# Editing a minibinder against a bacterial YCII-related protein

The target was a bacterial YCII-related domain-containing protein, and the sequence used may represent just one domain of it. The binding site ran along a helical surface of mixed nonpolar and charged residues, then continued onto a neighbouring strand and loop.

Target sequence: MFVISLTYRVPLDQVEQHFADHMAWVERHYAEGRFLASGRKVPRTGGVILAVGADREEIEAIVAEDPFVLAAVADVGITELQVTRTSPGLEALKG

Starting binder, 85 residues: SEEERRVVRIAREIMERLRERFRGRGAPPEELARLERFARQAEDLALKYLEIRGGDISRAIRALGQAVANLFGDEFLDIFEEYAR

The predicted pose of the binder on its target:
């Protein structure tokens, strides 16, 4: 499982120029089953995506195609975790 | 295609509904400008979502709702649920 952390490098109005392309990229990877959940940070300094069903190399390739990364409007951090504990109903995340 | 024409029409109607909501709450000029920047892209984004979701209009509309929620907050999701039914 991966935590993808995006942090904006530029003012929000410049980030928003790439928003439609970014959201299409997000939706594609949801549809392909690689993105589990995502949201905006509070305060709104970026976003976080929870990804599954891929190895690290595959996740790095996916993230490299993010329009925000390609446009250099966000920095990316990727944390890999092996899920060892969950609440009831989420056991499929363990690995 | 027929699905493409429908999702474009729905996106237009939704953007009109959003404009009404923003005006009704006295949104400042900078927020109105952000809405109009999104509105110029909304139809193309809806068509991309339709394609990604294999022609499923309801899923495309819900995805558009998530994009709006990201930009402007969750308070507008009710509009998208009306059109996604």
């Amino acid at each position: 499982m991966f935590v993808i952390s995006l942090t904006y490098r530029v003012p929000l109005d410049q980030v928003e120029q790439h928003f439609a392309d970014h959201m299409a990229w997000v939706e594609r990877h949801y549809a392909e089953g690689r993105f589990l959940a995502s949201g905006r940070k509070v305060p709104r300094t970026g976003g976080v995506i929870l990804a599954v069903g891929a190895d690290r190399e595959e996740i790095e390739a996916i993230v490299a195609e993010d329009p925000f990364v390609l446009a250099a409007v966000a920095d990316v951090g990727i944390t890999e975790l092996q899920v060892t504990r969950t609440s009831p109903g989420l056991e499929a995340l363990k690995g | 295609s027929e699905e493409e024409r429908r999702v474009v029409r729905i996106a237009r109607e939704i953007m009109e509904r959003l404009r009404e909501r923003f005006r009704g709450r006295g949104a400042p000029p900078e927020e109105l400008a952000r809405l109009e920047r999104f509105a110029r892209q909304a139809e193309d984004l809806a068509l991309k979502y339709l394609e990604i979701r294999g022609g499923d209009i309801s899923r495309a509309i819900r995805a558009l709702g998530q994009a709006v929620a990201n930009l402007f907050g969750d308070e507008f999701l009710d509009i998208f649920e009306e059109y996604a039914r």

All structures and binding effects described here were inferred by computation, not observed in experiments.

The starting binder faced the target with its second and third helices. Each variant was made from the best design so far, called the baseline, and compared with it. Every edit was in the binder.

## 1. R37->L

R37->L, in helix 2, was predicted to impair binding. The arginine had formed a salt bridge with target E16, which a neutral, nonpolar leucine cannot do. Losing that charge pair was a plausible cause, although the variant could not be placed reliably on the target, so its contacts were unknown. R37 stayed.

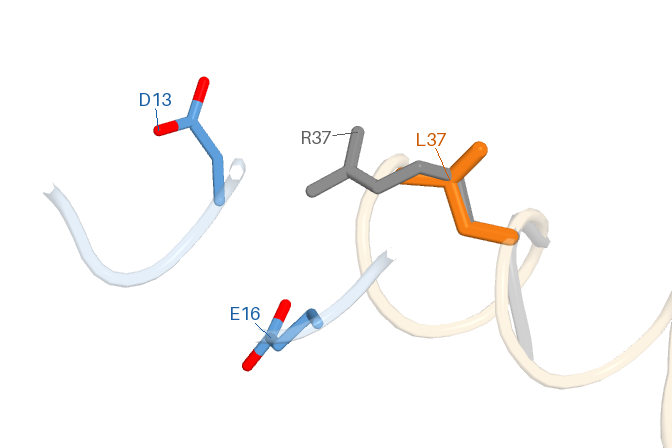
R37->L laid onto the earlier design's pose, with the old side chain in gray, the new one in orange, and target D13 and E16 in blue. In every panel, a dashed line is a polar contact in that particular model; only those that persist from model to model count as bonds in the text.

## 2. I52->L

The helix 2 edit I52->L was predicted to be harmful. I52 had rested against target A24, E27 and R28, and no dependable binding arrangement emerged with leucine. The two side chains are the same size, but isoleucine branches closer to the backbone. This suggested that shape mattered here beyond simple hydrophobicity, and I52 was retained.

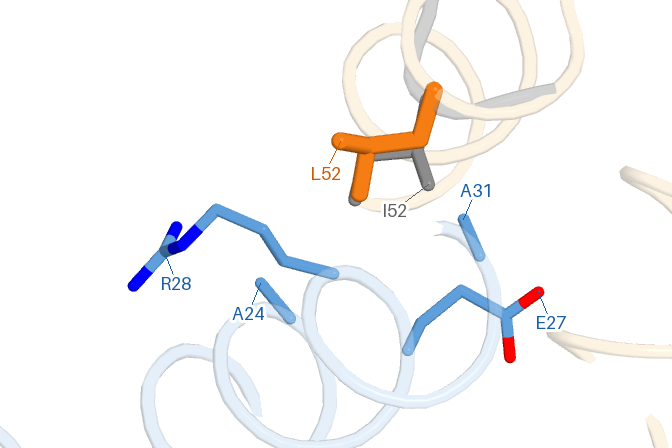
I52->L beside target A24, E27, R28 and A31.

## 3. R53->Q

Binding was predicted to be impaired by R53->Q. At the end of helix 2, R53 had paired with the charge of target E27 while lying against target A31. Glutamine can form hydrogen bonds, but it is shorter and uncharged, so it probably could not fill both roles. The variant's placement was uncertain, and the baseline stood.

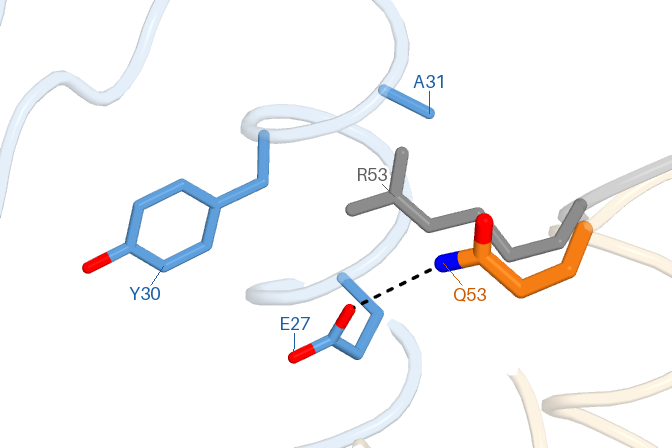
R53->Q with target E27, Y30 and A31.

## 4. A69->L

A69->L, in helix 3, was predicted to be harmless, leaving binding about the same. The alanine had made no consistent contact with the target. Leucine only grazed target R40, while binder A67 lost its contact with target M23. The extra nonpolar bulk apparently found little to cover, and the edit was not carried forward.

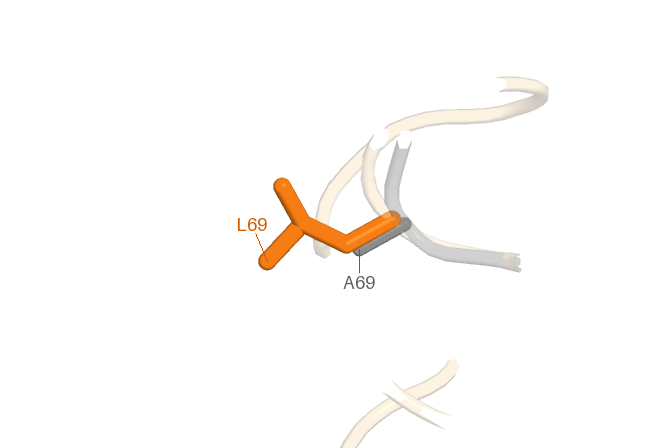
A69->L, with no target residue near enough to be drawn.

## 5. R53->K/A63->L

Together, R53->K/A63->L were predicted to be harmful. Both original residues had met target E27: R53 through a salt bridge, and A63 through close contact from helix 3. Lysine keeps the positive charge but lacks arginine's reach and broad hydrogen-bonding tip, while leucine might have crowded the space that alanine occupied. With no trustworthy model of the complex and neither edit tested alone, the loss could not be assigned to one. Both were dropped.

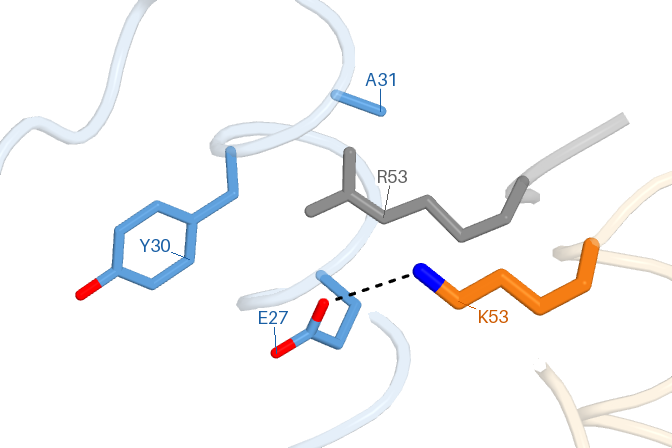
The R53->K edit near target E27, Y30 and A31.

## 6. Q66->H/N70->M

The helix 3 pair Q66->H/N70->M was predicted to improve binding. Q66 had lacked a stable target contact, and H66 just brushed target M23. N70 had touched target F19 and made a backbone hydrogen bond to target R40. M70 kept these interactions, extended its packing to target M23, G39 and R40, and added a backbone hydrogen bond to target R44. Elsewhere, binder Q41 lost contact with target A20.

Long, flexible and nonpolar, methionine seemed well suited to the space between the target's helix and strand. Still, the edits came together, so the gain belonged to the pair. Both entered the baseline.

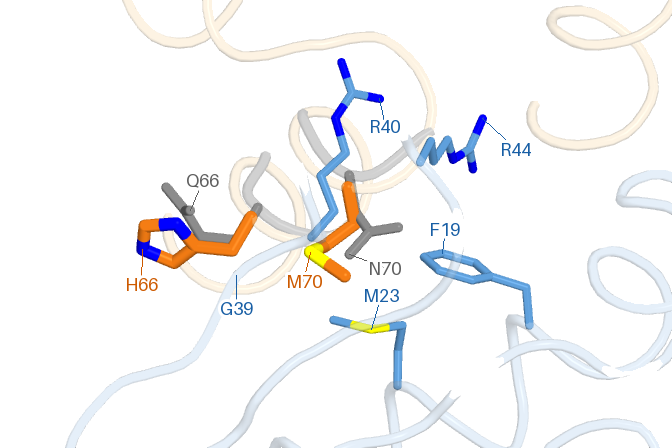
Q66->H/N70->M among target F19, M23, G39, R40 and R44.

## 7. G54->K

G54->K was predicted to be helpful. The position lay in the loop after helix 2, and neither glycine nor lysine held a lasting contact with the target, so direct contacts did not explain the result. Lysine might have restricted the loop's flexibility or added favorable charge at a distance from the target's acidic residues, but both ideas were speculative. K54 joined H66 and M70 in the baseline.

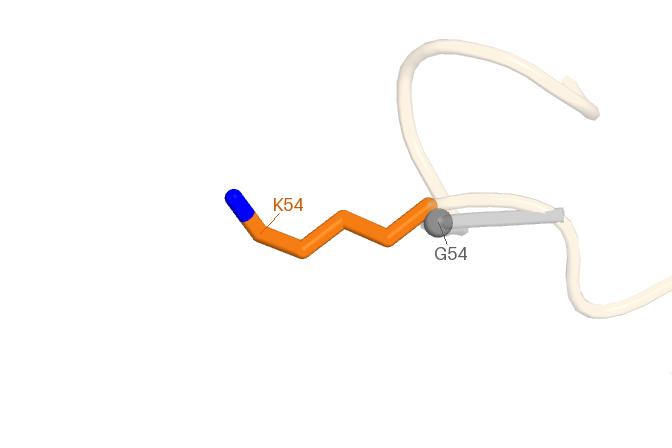
G54->K, with no target residue close enough to appear.

## 8. L71->K

L71->K, in helix 3, was predicted to impair binding severely. Leucine had nestled against target E16 and F19 and made a backbone hydrogen bond to target R44. Lysine could in principle pair with E16, but no convincing bound arrangement was found. A likely cost was replacing a branched nonpolar group with a charged one next to the ring of F19. The baseline kept L71.

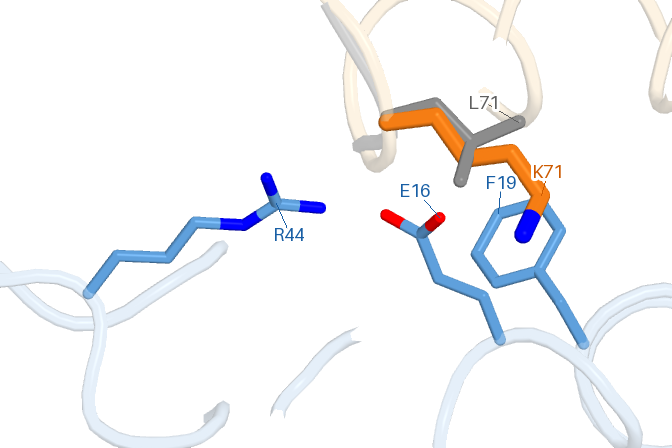
L71->K superimposed on the earlier design's pose, with target E16, F19 and R44.

## 9. F72->Y

The neighbouring edit F72->Y was predicted to be harmful. F72 had made only glancing contact with target R40, and tyrosine made no persistent target contact. The surroundings of target E16 also changed: binder L71 stopped packing against it, while binder R34 gained packing and binder R37 regained a salt bridge there. The added hydroxyl may have shifted how helix 3 sat, at a cost that the new contacts did not repay. F72 was kept.

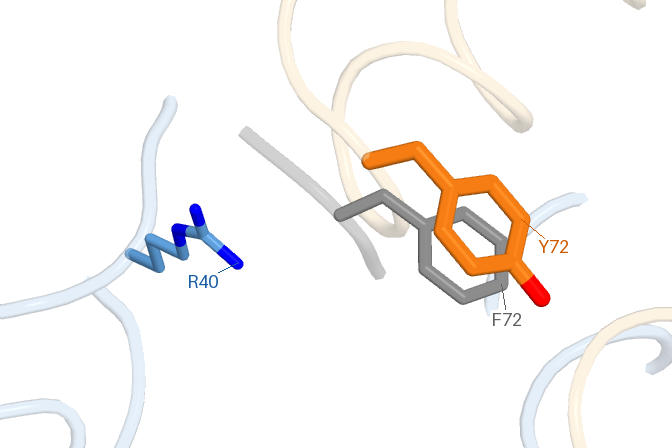
F72->Y next to target R40.

## 10. L71->V

L71->V was predicted to be very harmful. Valine preserved the contact with target F19 and the backbone hydrogen bond to target R44, but no longer reached target E16. Binder M70 also lost its packing against target G39. Taken with the lysine variant, this suggested that position 71 needed both nonpolar character and leucine's length and shape. The edit was discarded.

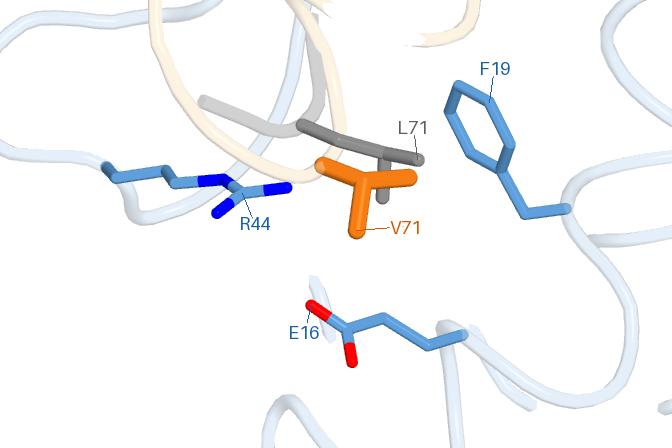
L71->V facing target E16, F19 and R44.

## 11. H66->Q/M70->E

H66->Q/M70->E was predicted to be harmless, with no clear change in binding. In the current baseline, H66 lay against target M23 and hydrogen-bonded to target S38, whereas the restored glutamine only skimmed M23. E70 still packed against target F19, M23 and R40, kept the backbone hydrogen bond to target R44, and gained a salt bridge with R40. It gave up the contact with target G39 and the backbone hydrogen bond to R40, and binder L71 lost its own backbone bond to R44.

The new charge pair may have offset these losses, though the two edits could not be separated. The baseline retained H66 and M70.

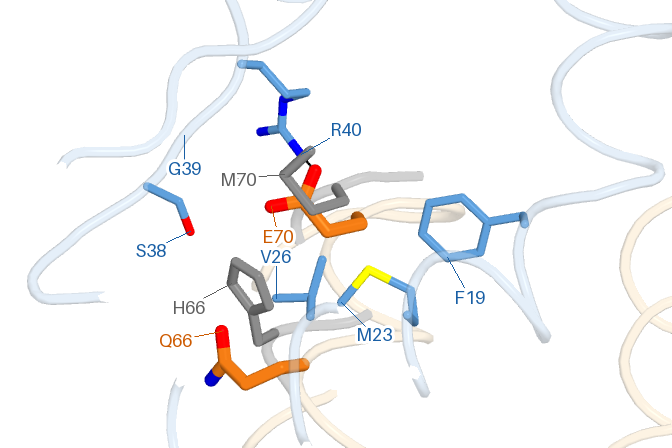
H66->Q/M70->E with target F19, M23, V26, S38, G39 and R40.

## 12. R34->H/R53->V

The helix 2 pair R34->H/R53->V was predicted to impair binding greatly. R34 had formed a salt bridge with target E16, while sitting near the like charge of target R44. Histidine instead packed against E16 and hydrogen-bonded to it. V53 touched target E27 but lost arginine's salt bridge there, along with the contact to target A31.

Binder R59 picked up a salt bridge with E27, evidently without making up the difference. Removing charge pairs at both ends of the target helix was a reasonable explanation, but each edit's share was unknown. Neither was kept.

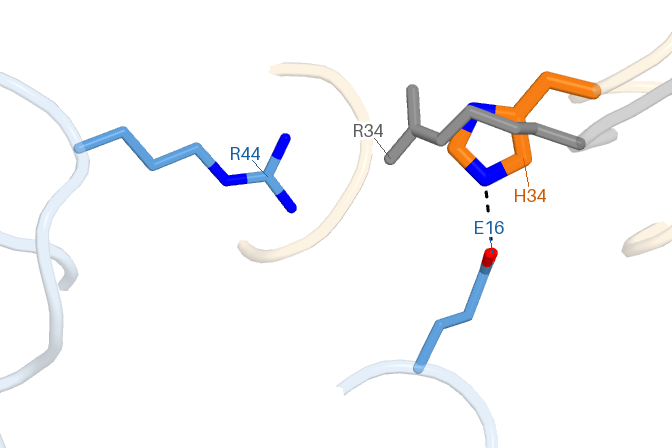
The R34->H edit beside target E16 and R44.

## 13. R53->V/A69->V

R53->V/A69->V was predicted to be strongly harmful. In the baseline, R53 engaged target E27 and A31, and A69 lightly touched target R40. The variant's position on the target was unresolved. Since every variant lacking R53 had fared worse, its loss was the natural suspect. However, valine is also less favorable in helices than alanine, so A69->V may have contributed. The baseline was unchanged.

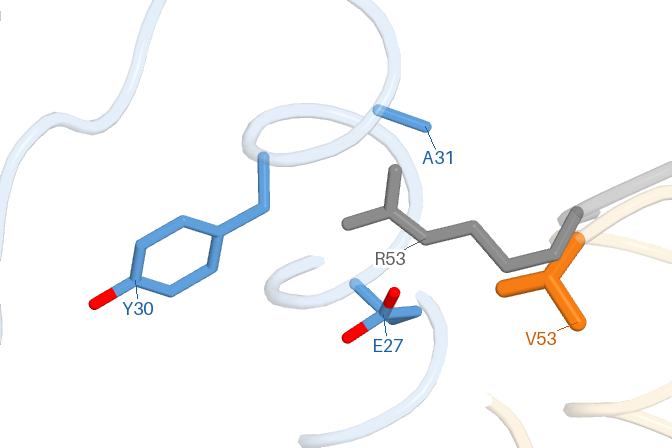
The R53->V edit alongside target E27, Y30 and A31.

## 14. L45->V

In helix 2, L45->V was predicted to impair binding. Both leucine and valine contacted target A20, so no lost partner accounted for the outcome. The shorter valine may have covered that small alanine less snugly, or its branching near the backbone may have suited the helix less well. L45 remained.

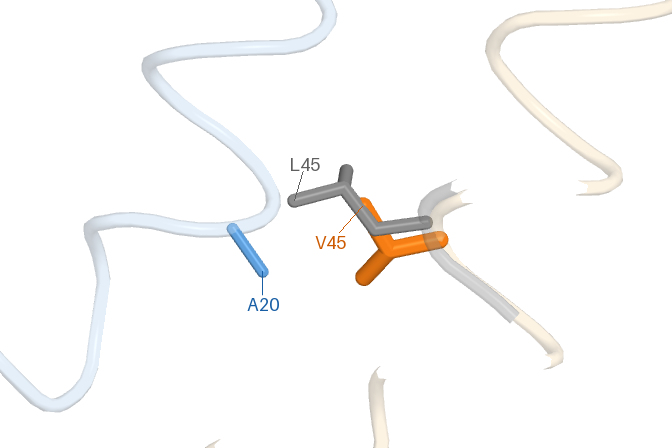
L45->V opposite target A20.

## 15. L45->V/A63->K

Binding was predicted to be sharply impaired by L45->V/A63->K. L45 had sat against target A20 and A63 against target E27, but the variant gave no reliable complex to inspect. The drop exceeded that of L45->V alone, suggesting an added cost from lysine, at least in this combination. Although its charge complements E27, there may have been too little room for a long side chain. Both edits were left behind.

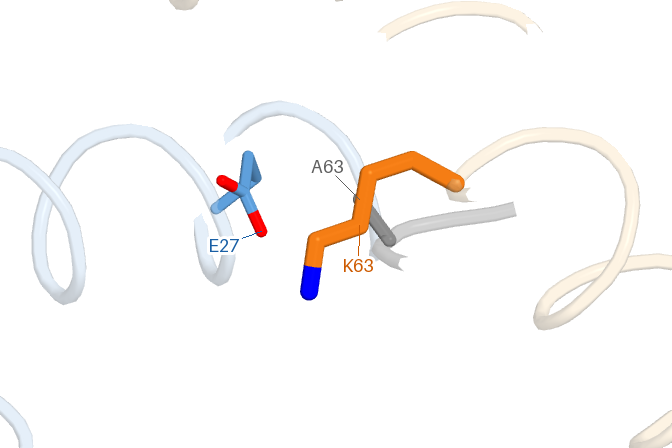
The A63->K edit near target E27.

## 16. Y49->F

Y49->F, in helix 2, was predicted to improve binding substantially. Both rings lay against target M23 and E27, so the contact partners alone did not explain the gain. The edit removed only a hydroxyl group, which is costly to bury without a good hydrogen-bonding partner. Phenylalanine may have avoided that cost while still covering M23 and the nonpolar stem of E27. This edit was kept.

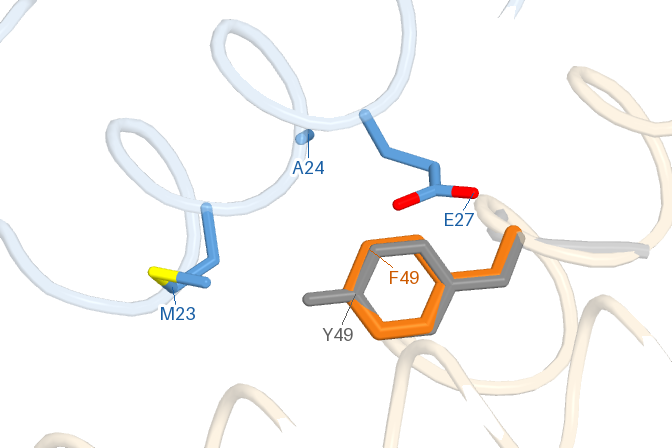
Y49->F with target M23, A24 and E27.

## The final design and what this target wants

The best design overall was variant 16, carrying Y49->F/G54->K/Q66->H/N70->M. It was predicted to bind far better than the starting design, and its interface was modelled with confidence.

Final sequence: SEEERRVVRIAREIMERLRERFRGRGAPPEELARLERFARQAEDLALKFLEIRKGDISRAIRALGHAVAMLFGDEFLDIFEEYAR

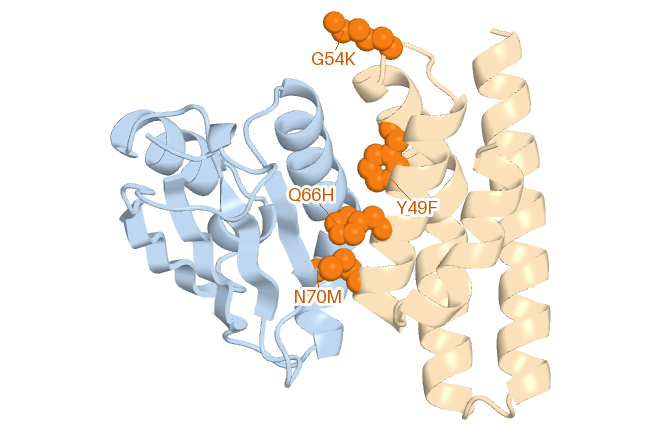
The whole final complex, with the target in pale blue, the binder in pale orange, and the side chains changed from the start as orange spheres.

The predictions favored a well-fitted nonpolar centre over target F19, A20 and M23. On the binder, that meant phenylalanine at 49 and leucines at 45 and 71, with A67 alongside. Methionine at 70, paired with histidine at 66, extended the packing to the target's strand, although glutamate at 70 with glutamine at 66 did about as well. Farther along the target helix, isoleucine was preferred to leucine at binder position 52.

Around that centre, the favored designs met acidic residues with positive ones: binder R34 with target E16, binder K48 with target D21, and binder R53 with target E27. The case for R53 was strongest, since R34 was edited only in combination and K48 was never varied. The predictions also preferred binder R37, K54 and F72, though none held a firm target contact in the final model.

They argued against lysine or valine at 71, valine at 45, tyrosine at 49 or 72, and replacing R53. Larger side chains at 63 also looked unfavorable, though only paired edits tested them. Even conservative edits could shift predicted binding a long way, so side-chain shape and a single hydroxyl deserved as much attention as charge.